# Binder edits at the interface with a DUF779 domain-containing protein

The target is a DUF779 domain-containing protein from Actinomycetota.

Target sequence: MRLVISREALDFVRERGGSLYVSPRSRRCCHGALTWLEASTEPDERVDFRRADADELELYLPATLGRFPDELHLELRGRRRKRVEAYWNGCAFVA

Starting minibinder sequence: SKEEVIKKAKEIIEIIKEVIESGNDPEIKKKALNKLIRLLNAVEYDDEDLSPEAAKIIIKYIMAAAKDVANNKYESAIKALKKIVQ

A model of the two together, with the target as the first chain:
């Protein structure tokens, strides 16, 4: 897996301890479910995370994932409340 | 702000029209999906001017549009986003 991370996102994570937890989130709508990635500097205790191979930071993905993406893109978003957004092979949705 | 959300929704409508005009170009489709999730996140986490009730309705329409784009239902996606603009 290749990590593609902006300088701003990297600095944000390092300022908050250097660990990032990336997991899929699903929401149901009347037409089924929609899944995308969420990233947090704090672990979700309900998720069993495993360490991914990344040099730039301590990256964690759910142990239940069968494989990693070829590329994980991390960008810093938000105005007043900054957040890291993650893209699976450049896409916001996990298909 | 609601004005920013409307502006972004209009922008995404134009991108979805580009997907139709291109004959379902996968890169333009990906651009539309990415912008829809960015707008969803902005409404959920960044918009201090929207009431919780207004934000829930807007999020519902964004999710419907994203689901429709993912299923190549572009006219339905445009219709859902127009609910936000109106």
């Amino acid at each position: 897996m290749r990590l593609v991370i902006s300088r701003e996102a990297l600095d944000f994570v390092r300022e908050r301890g250097g660990s990032l937890y990336v997991s899929p989130r699903s929401r149901r709508c009347c037409h089924g479910a929609l899944t995308w990635l969420e990233a947090s500097t704090e672990p979700d205790e309900r998720v069993d995370f495993r360490r991914a191979d990344a040099d730039e930071l301590e990256l964690y993905l759910p142990a239940t994932l069968g494989r990693f993406p070829d590329e994980l893109h991390l960008e810093l978003r938000g105005r007043r409340r900054k957040r890291v957004e993650a893209y699976w092979n450049g896409c916001a949705f996990v298909a | 702000s609601k004005e920013e959300v409307i502006k972004k929704a209009k922008e995404i409508i134009e991108i979805i029209k580009e997907v139709i005009e291109s004959g379902n170009d996968p890169e333009i489709k990906k651009k539309a999906l990415n912008k829809l999730i960015r707008l969803l996140n902005a409404v959920e986490y960044d918009d201090e001017d929207l009431s919780p009730e207004a934000a829930k309705i807007i999020i519902k329409y964004i999710m419907a549009a994203a689901k429709d784009v993912a299923n190549n239902k572009y006219e339905s996606a445009i219709k859902a986003l127009k609910k936000i603009v109106q």

All structures and outcomes here are computed predictions, and none has been confirmed by experiment.

## 1. Asp46Ser

The binder is altered by Asp46Ser, at a loop residue that forms a salt bridge with target Arg83. Its predicted grip tightens greatly, and the edit is carried forward. Ser46 makes no steady contact, but binder Asp47 now pairs with Arg83, so the loop may settle better with that neighbour supplying the charge.

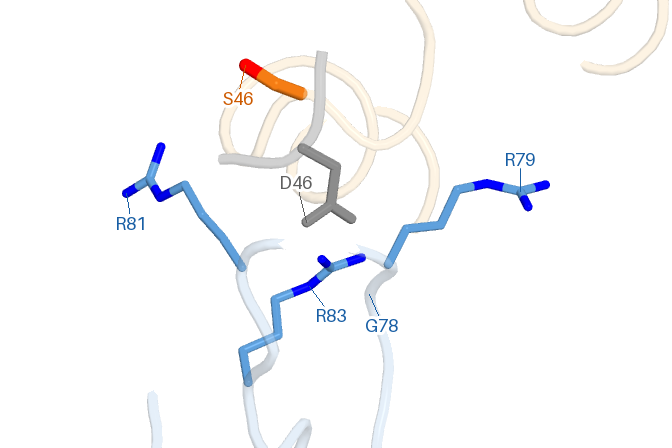
Asp46Ser, with the old side chain in gray, the new in orange, and target Gly78, Arg79, Arg81 and Arg83 in blue. The close-ups each come from a single predicted structure, whose polar contacts are dashed; a bond that most other predictions lack is treated as absent in the text.

## 2. Met63Asn

Met63Asn replaces a methionine in binder helix 3 that lies against target Arg27 and Cys29. The predicted outcome for target engagement is a loss, so Met63 stays. Asn63 reaches only Cys29, suggesting that a short polar group cannot cover the same surface.

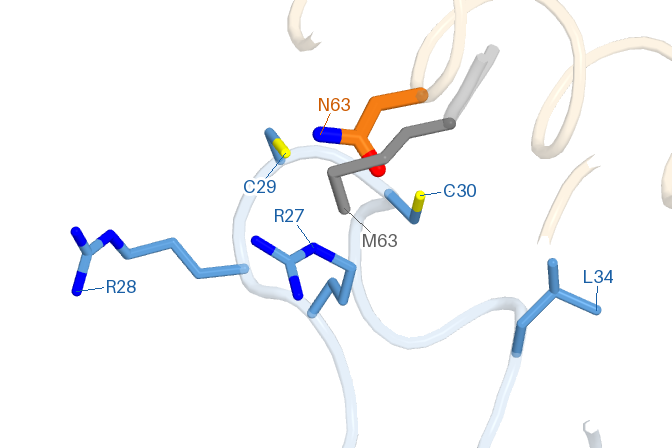
Met63Asn beside target Arg27, Cys29 and Leu34.

## 3. Lys67Ile

Lys67Ile removes a helix 3 lysine that touches target His31 and Gly32 and hydrogen-bonds to the His31 backbone. The computed change in binding is a large increase, and the edit is kept. Ile67 fits against target Cys29, His31, Gly32 and Ala33, while binder Asp68 gains a hydrogen bond to His31. Isoleucine's compact, branched shape probably complements this patch.

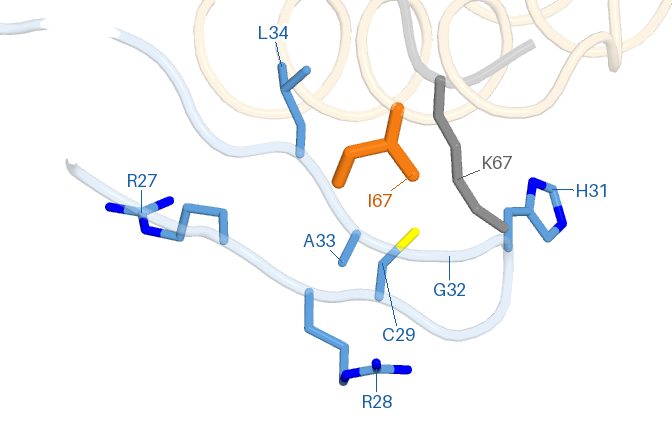
Lys67Ile among target Cys29, His31, Gly32 and Ala33.

## 4. Glu21Lys, Ala64Met and Ala70Leu

This design combines Glu21Lys and Ala64Met, at positions without stable target contacts, with Ala70Leu, where alanine grazes target Ala33 and Leu34. With these in place, the binder is predicted to outbind the best design so far, and all three are retained. Met64 meets target Cys30 and His31, Leu70 meets target Phe93, and Lys21 has no lasting partner. Added nonpolar packing may help, but no single edit can be credited.

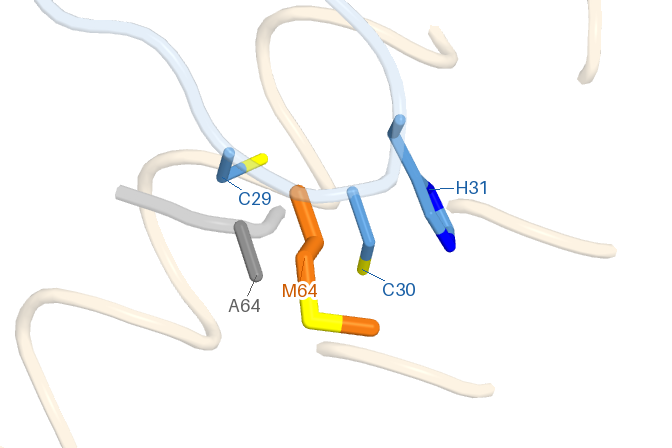
Ala64Met beside target Cys29, Cys30 and His31.

## 5. Asn34Glu, Met64Asn and Ile67Tyr

Asn34Glu changes a helix 2 residue hydrogen-bonded to the backbone of target Gly90 and Ala92, while Met64Asn and Ile67Tyr change two residues resting on target His31. With these installed, the design is expected to prove a far inferior binder and is set aside. Asn64 and Tyr67 both bond to target backbone, but Glu34 only brushes Ala92. Its lost hydrogen bonds may contribute, although the three effects cannot be separated.

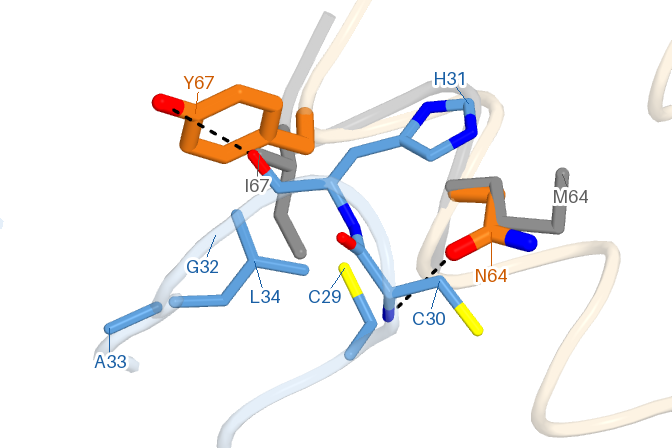
Ile67Tyr and Met64Asn along target Cys29 to Leu34.

## 6. Ile59Leu

Ile59Leu alters the binder in helix 3, where isoleucine just reaches target Arg27. The modelled grip stays about as it was, and the edit is not adopted. Leucine makes the same marginal contact, which probably explains the tolerance.

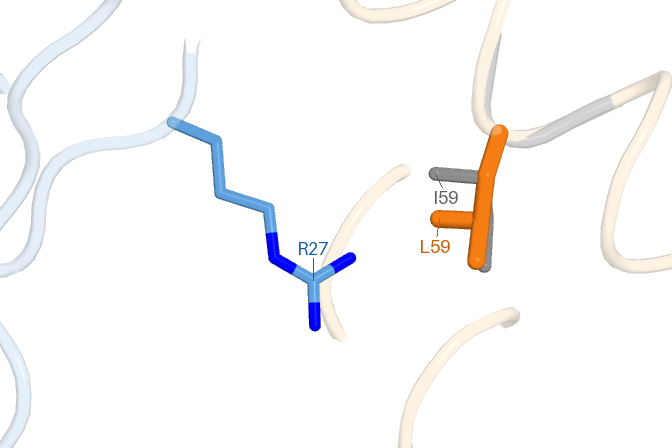
Ile59Leu near target Arg27.

## 7. Ser76Tyr

Ser76Tyr enlarges a helix 4 residue in faint contact with target His31. The result for predicted engagement is a large loss, so Ser76 remains. Tyr76 finds no steady target partner, and binder Asp68 loses its hydrogen bond to His31. The ring may crowd its neighbours, but the contacts alone do not explain so large an effect.

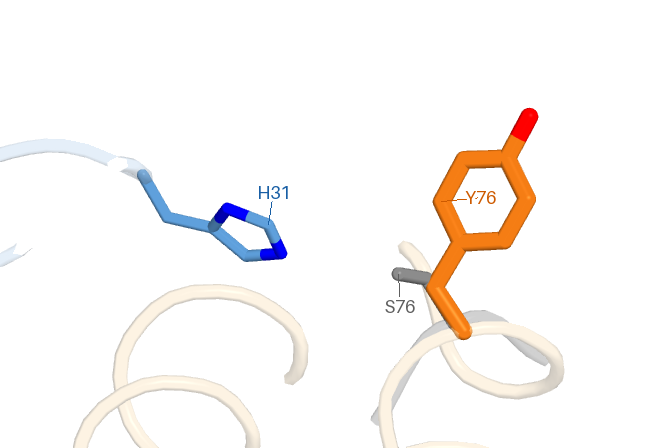
Ser76Tyr near target His31.

## 8. Glu44Ser

Glu44Ser removes a helix 2 carboxylate that forms salt bridges with target Arg25 and Arg27. Computed binding decreases sharply, and Glu44 is retained. Ser44 scarcely reaches Arg27, apparently lacking the length and charge needed to hold the arginine pair.

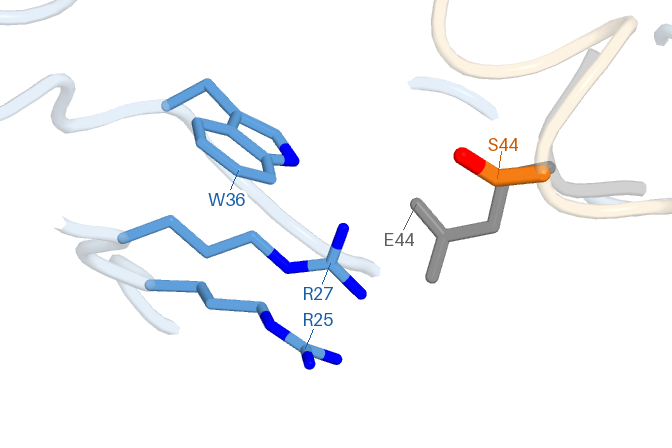
Glu44Ser with target Arg25, Arg27 and Trp36.

## 9. Arg38Gln

Arg38Gln replaces a helix 2 arginine that hydrogen-bonds to target Tyr87 and lies against the similarly charged target Arg77. With glutamine in place, the binder is predicted roughly to match the best design so far, which stands. Gln38 keeps the Tyr87 bond but leaves Arg77, so relief from repulsion may offset the lost packing.

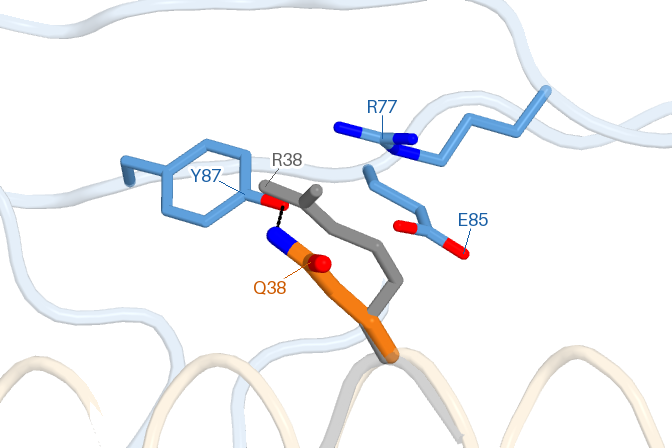
Arg38Gln with target Arg77, Glu85 and Tyr87.

## 10. Tyr45Glu

Tyr45Glu exchanges a helix 2 ring resting on target Arg81 and Arg83 for an acid. With it installed, the design is expected to be an inferior binder, and Tyr45 stays. Glu45 touches only Arg83 and forms no salt bridge. A broad ring seems to suit these arginines better than an unpaired charge.

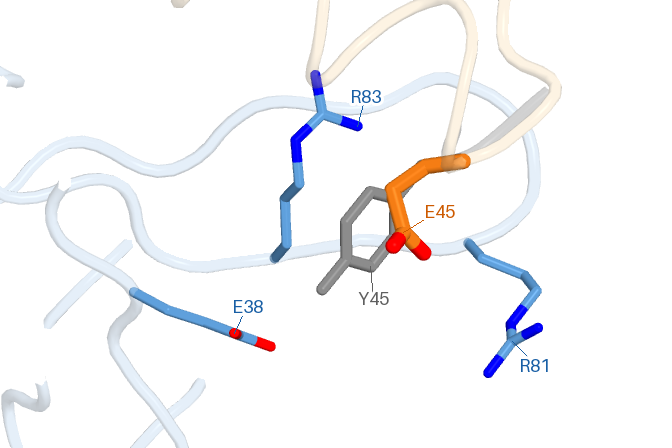
Tyr45Glu with target Glu38, Arg81 and Arg83.

## 11. Leu40Phe, Asp49Ile and Ala66Ile

The binder receives Leu40Phe, Asp49Ile and Ala66Ile, at residues that respectively touch target Trp36, form a salt bridge with target Arg80 and touch target Leu34. Its predicted grip loosens greatly, and none is kept. Phe40 contacts Leu34 and Trp36, Ile66 still meets Leu34, and Ile49 loses the bridge. Binder Lys30 and Leu33 also leave target Phe93. Crowding, the missing charge or both could be responsible.

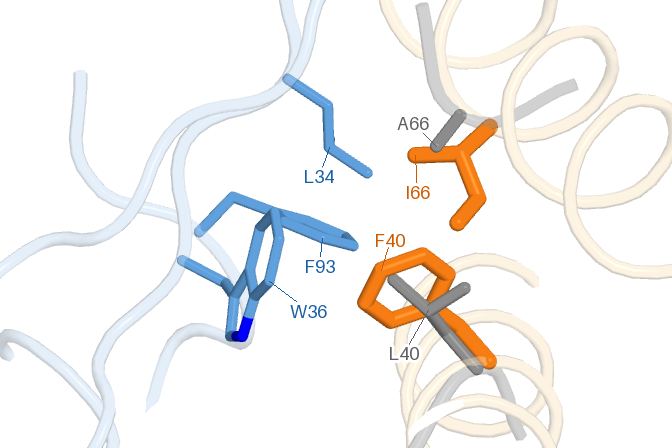
Leu40Phe and Ala66Ile with target Leu34, Trp36 and Phe93.

## 12. Leu33Ser

Leu33Ser shortens a helix 2 side chain packed against target Phe93. The modelled outcome for engagement is a large loss, and the edit is dropped. Ser33 still touches Phe93, but binder Lys30 no longer does. A small hydroxyl group probably covers the aromatic ring poorly.

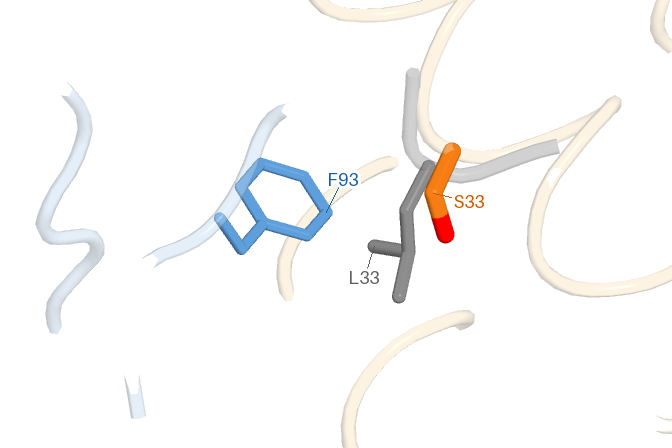
Leu33Ser beside target Phe93.

## 13. Ile67Leu

Ile67Leu moves the branch point of a side chain lying along target His31, Gly32, Ala33 and Leu34. The predicted change in binding is a large decrease, so Ile67 stays. Leu67 touches target Cys29, Gly32 and Leu34 but misses Ala33 and His31. His31 also loses its packing with binder Met64 and its bond to binder Asp68. Because both isomers are nonpolar, shape is the likely distinction.

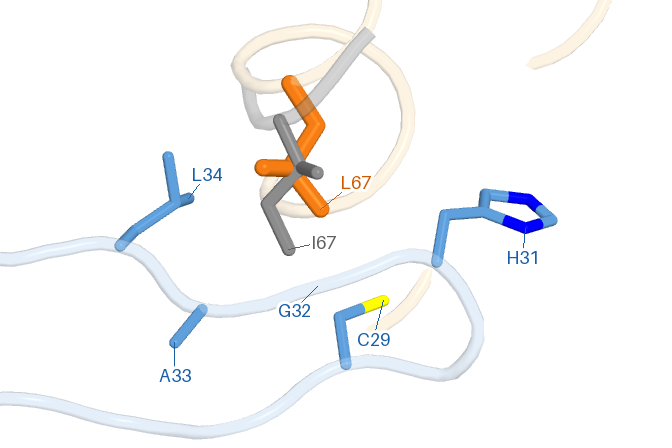
Ile67Leu among target Cys29, His31, Gly32, Ala33 and Leu34.

## 14. Met64Glu

Met64Glu puts an acid where methionine rests on target Cys30 and His31. With it in place, modelled binding is about level with the best design so far, which keeps Met64. Glu64 only skims target Cys29 and Cys30, suggesting that the methionine's packing contributes little.

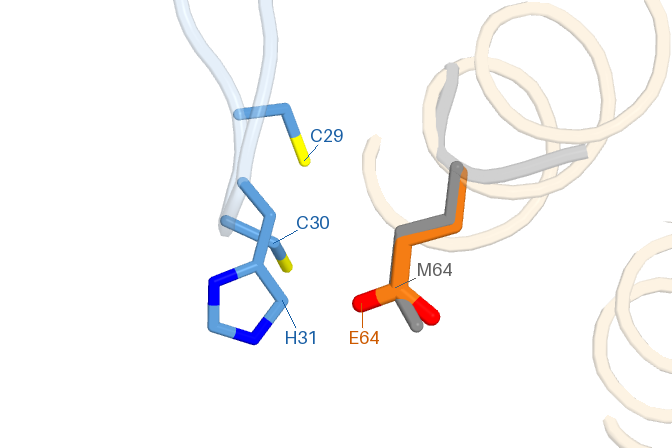
Met64Glu beside target Cys29, Cys30 and His31.

## 15. Asn34Gln

Asn34Gln lengthens the amide that touches target Tyr87 and bonds to the backbone of target Gly90 and Ala92. With glutamine installed, the design is predicted to be a much poorer binder and is discarded. Gln34 retains only the Gly90 bond. The extra methylene probably puts the amide out of position for making both.

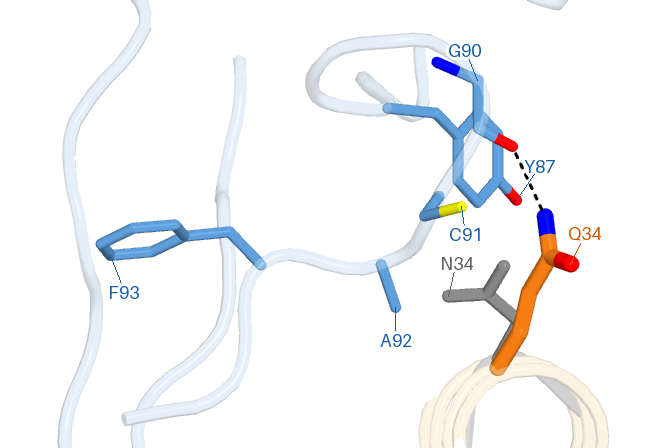
Asn34Gln with target Tyr87, Gly90 and Ala92.

## 16. Asn34Val

Asn34Val alters the same backbone-bonding residue of the binder, this time to a nonpolar one. The computed grip becomes far looser, and Asn34 remains. Val34 rests on target Cys91, but its side chain cannot form hydrogen bonds, and packing seemingly does not replace them.

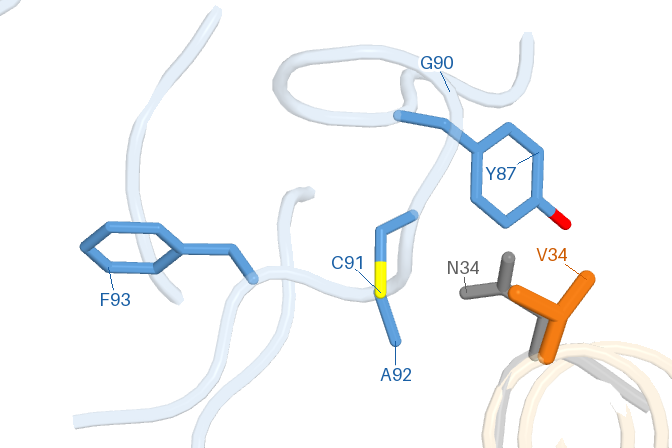
Asn34Val with target Gly90, Cys91 and Ala92.

## 17. Leu33Asn

Leu33Asn swaps the leucine on target Phe93 for a polar residue of similar size. The predicted effect on engagement is a large loss, so Leu33 is retained. Asn33 keeps contact with the ring while binder Lys30 loses it, as happens with serine. Together, the two edits suggest that this position needs nonpolar character.

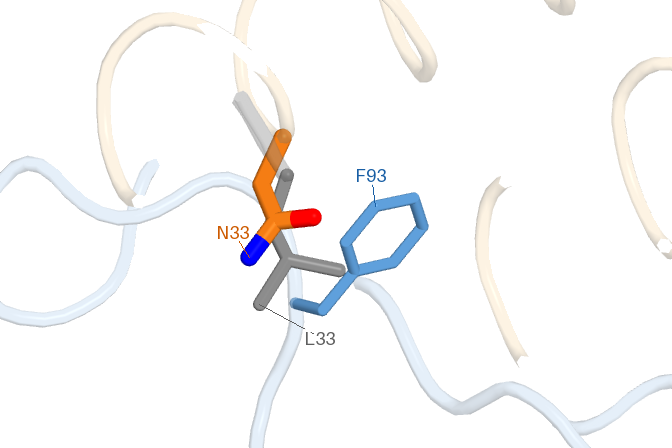
Leu33Asn beside target Phe93.

## The best design and the target's preferences

The best design overall is design 4, which carries Glu21Lys, Asp46Ser, Ala64Met, Lys67Ile and Ala70Leu. It is predicted to bind far better than the starting design, and its interface is modelled with confidence.

Final sequence: SKEEVIKKAKEIIEIIKEVIKSGNDPEIKKKALNKLIRLLNAVEYSDEDLSPEAAKIIIKYIMMAAIDVLNNKYESAIKALKKIVQ

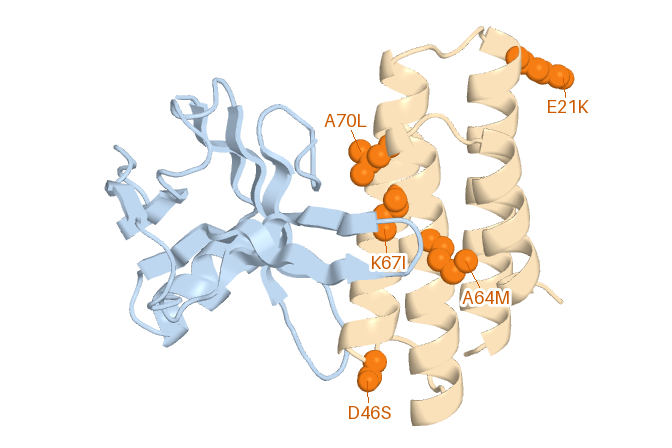
The final complex, with the target in pale blue, the binder in pale orange and side chains that differ from the start as orange spheres.

Binder helices 2 and 3 carry most of the interface. On helix 2, the predictions favor nonpolar leucine at 33 against target Phe93, asparagine at 34 for two backbone hydrogen bonds, glutamate at 44 for target Arg25 and Arg27, and tyrosine at 45 against target Arg81 and Arg83. In the following loop, they prefer serine to aspartate at 46, with binder Asp47 and Asp49 supplying the salt bridges. On helix 3, they favor methionine at 63 and isoleucine at 67, along target His31 to Leu34. Leucine at 70 is supported only as part of a combination.

Binder positions 38, 59 and 64 tolerate the single edits tried. The predictions argue against polar residues at 33 or 63, replacing Asn34 or Glu44, glutamate at 45, leucine at 67, tyrosine at 76, and enlarging 40 and 66 while removing the charge at 49.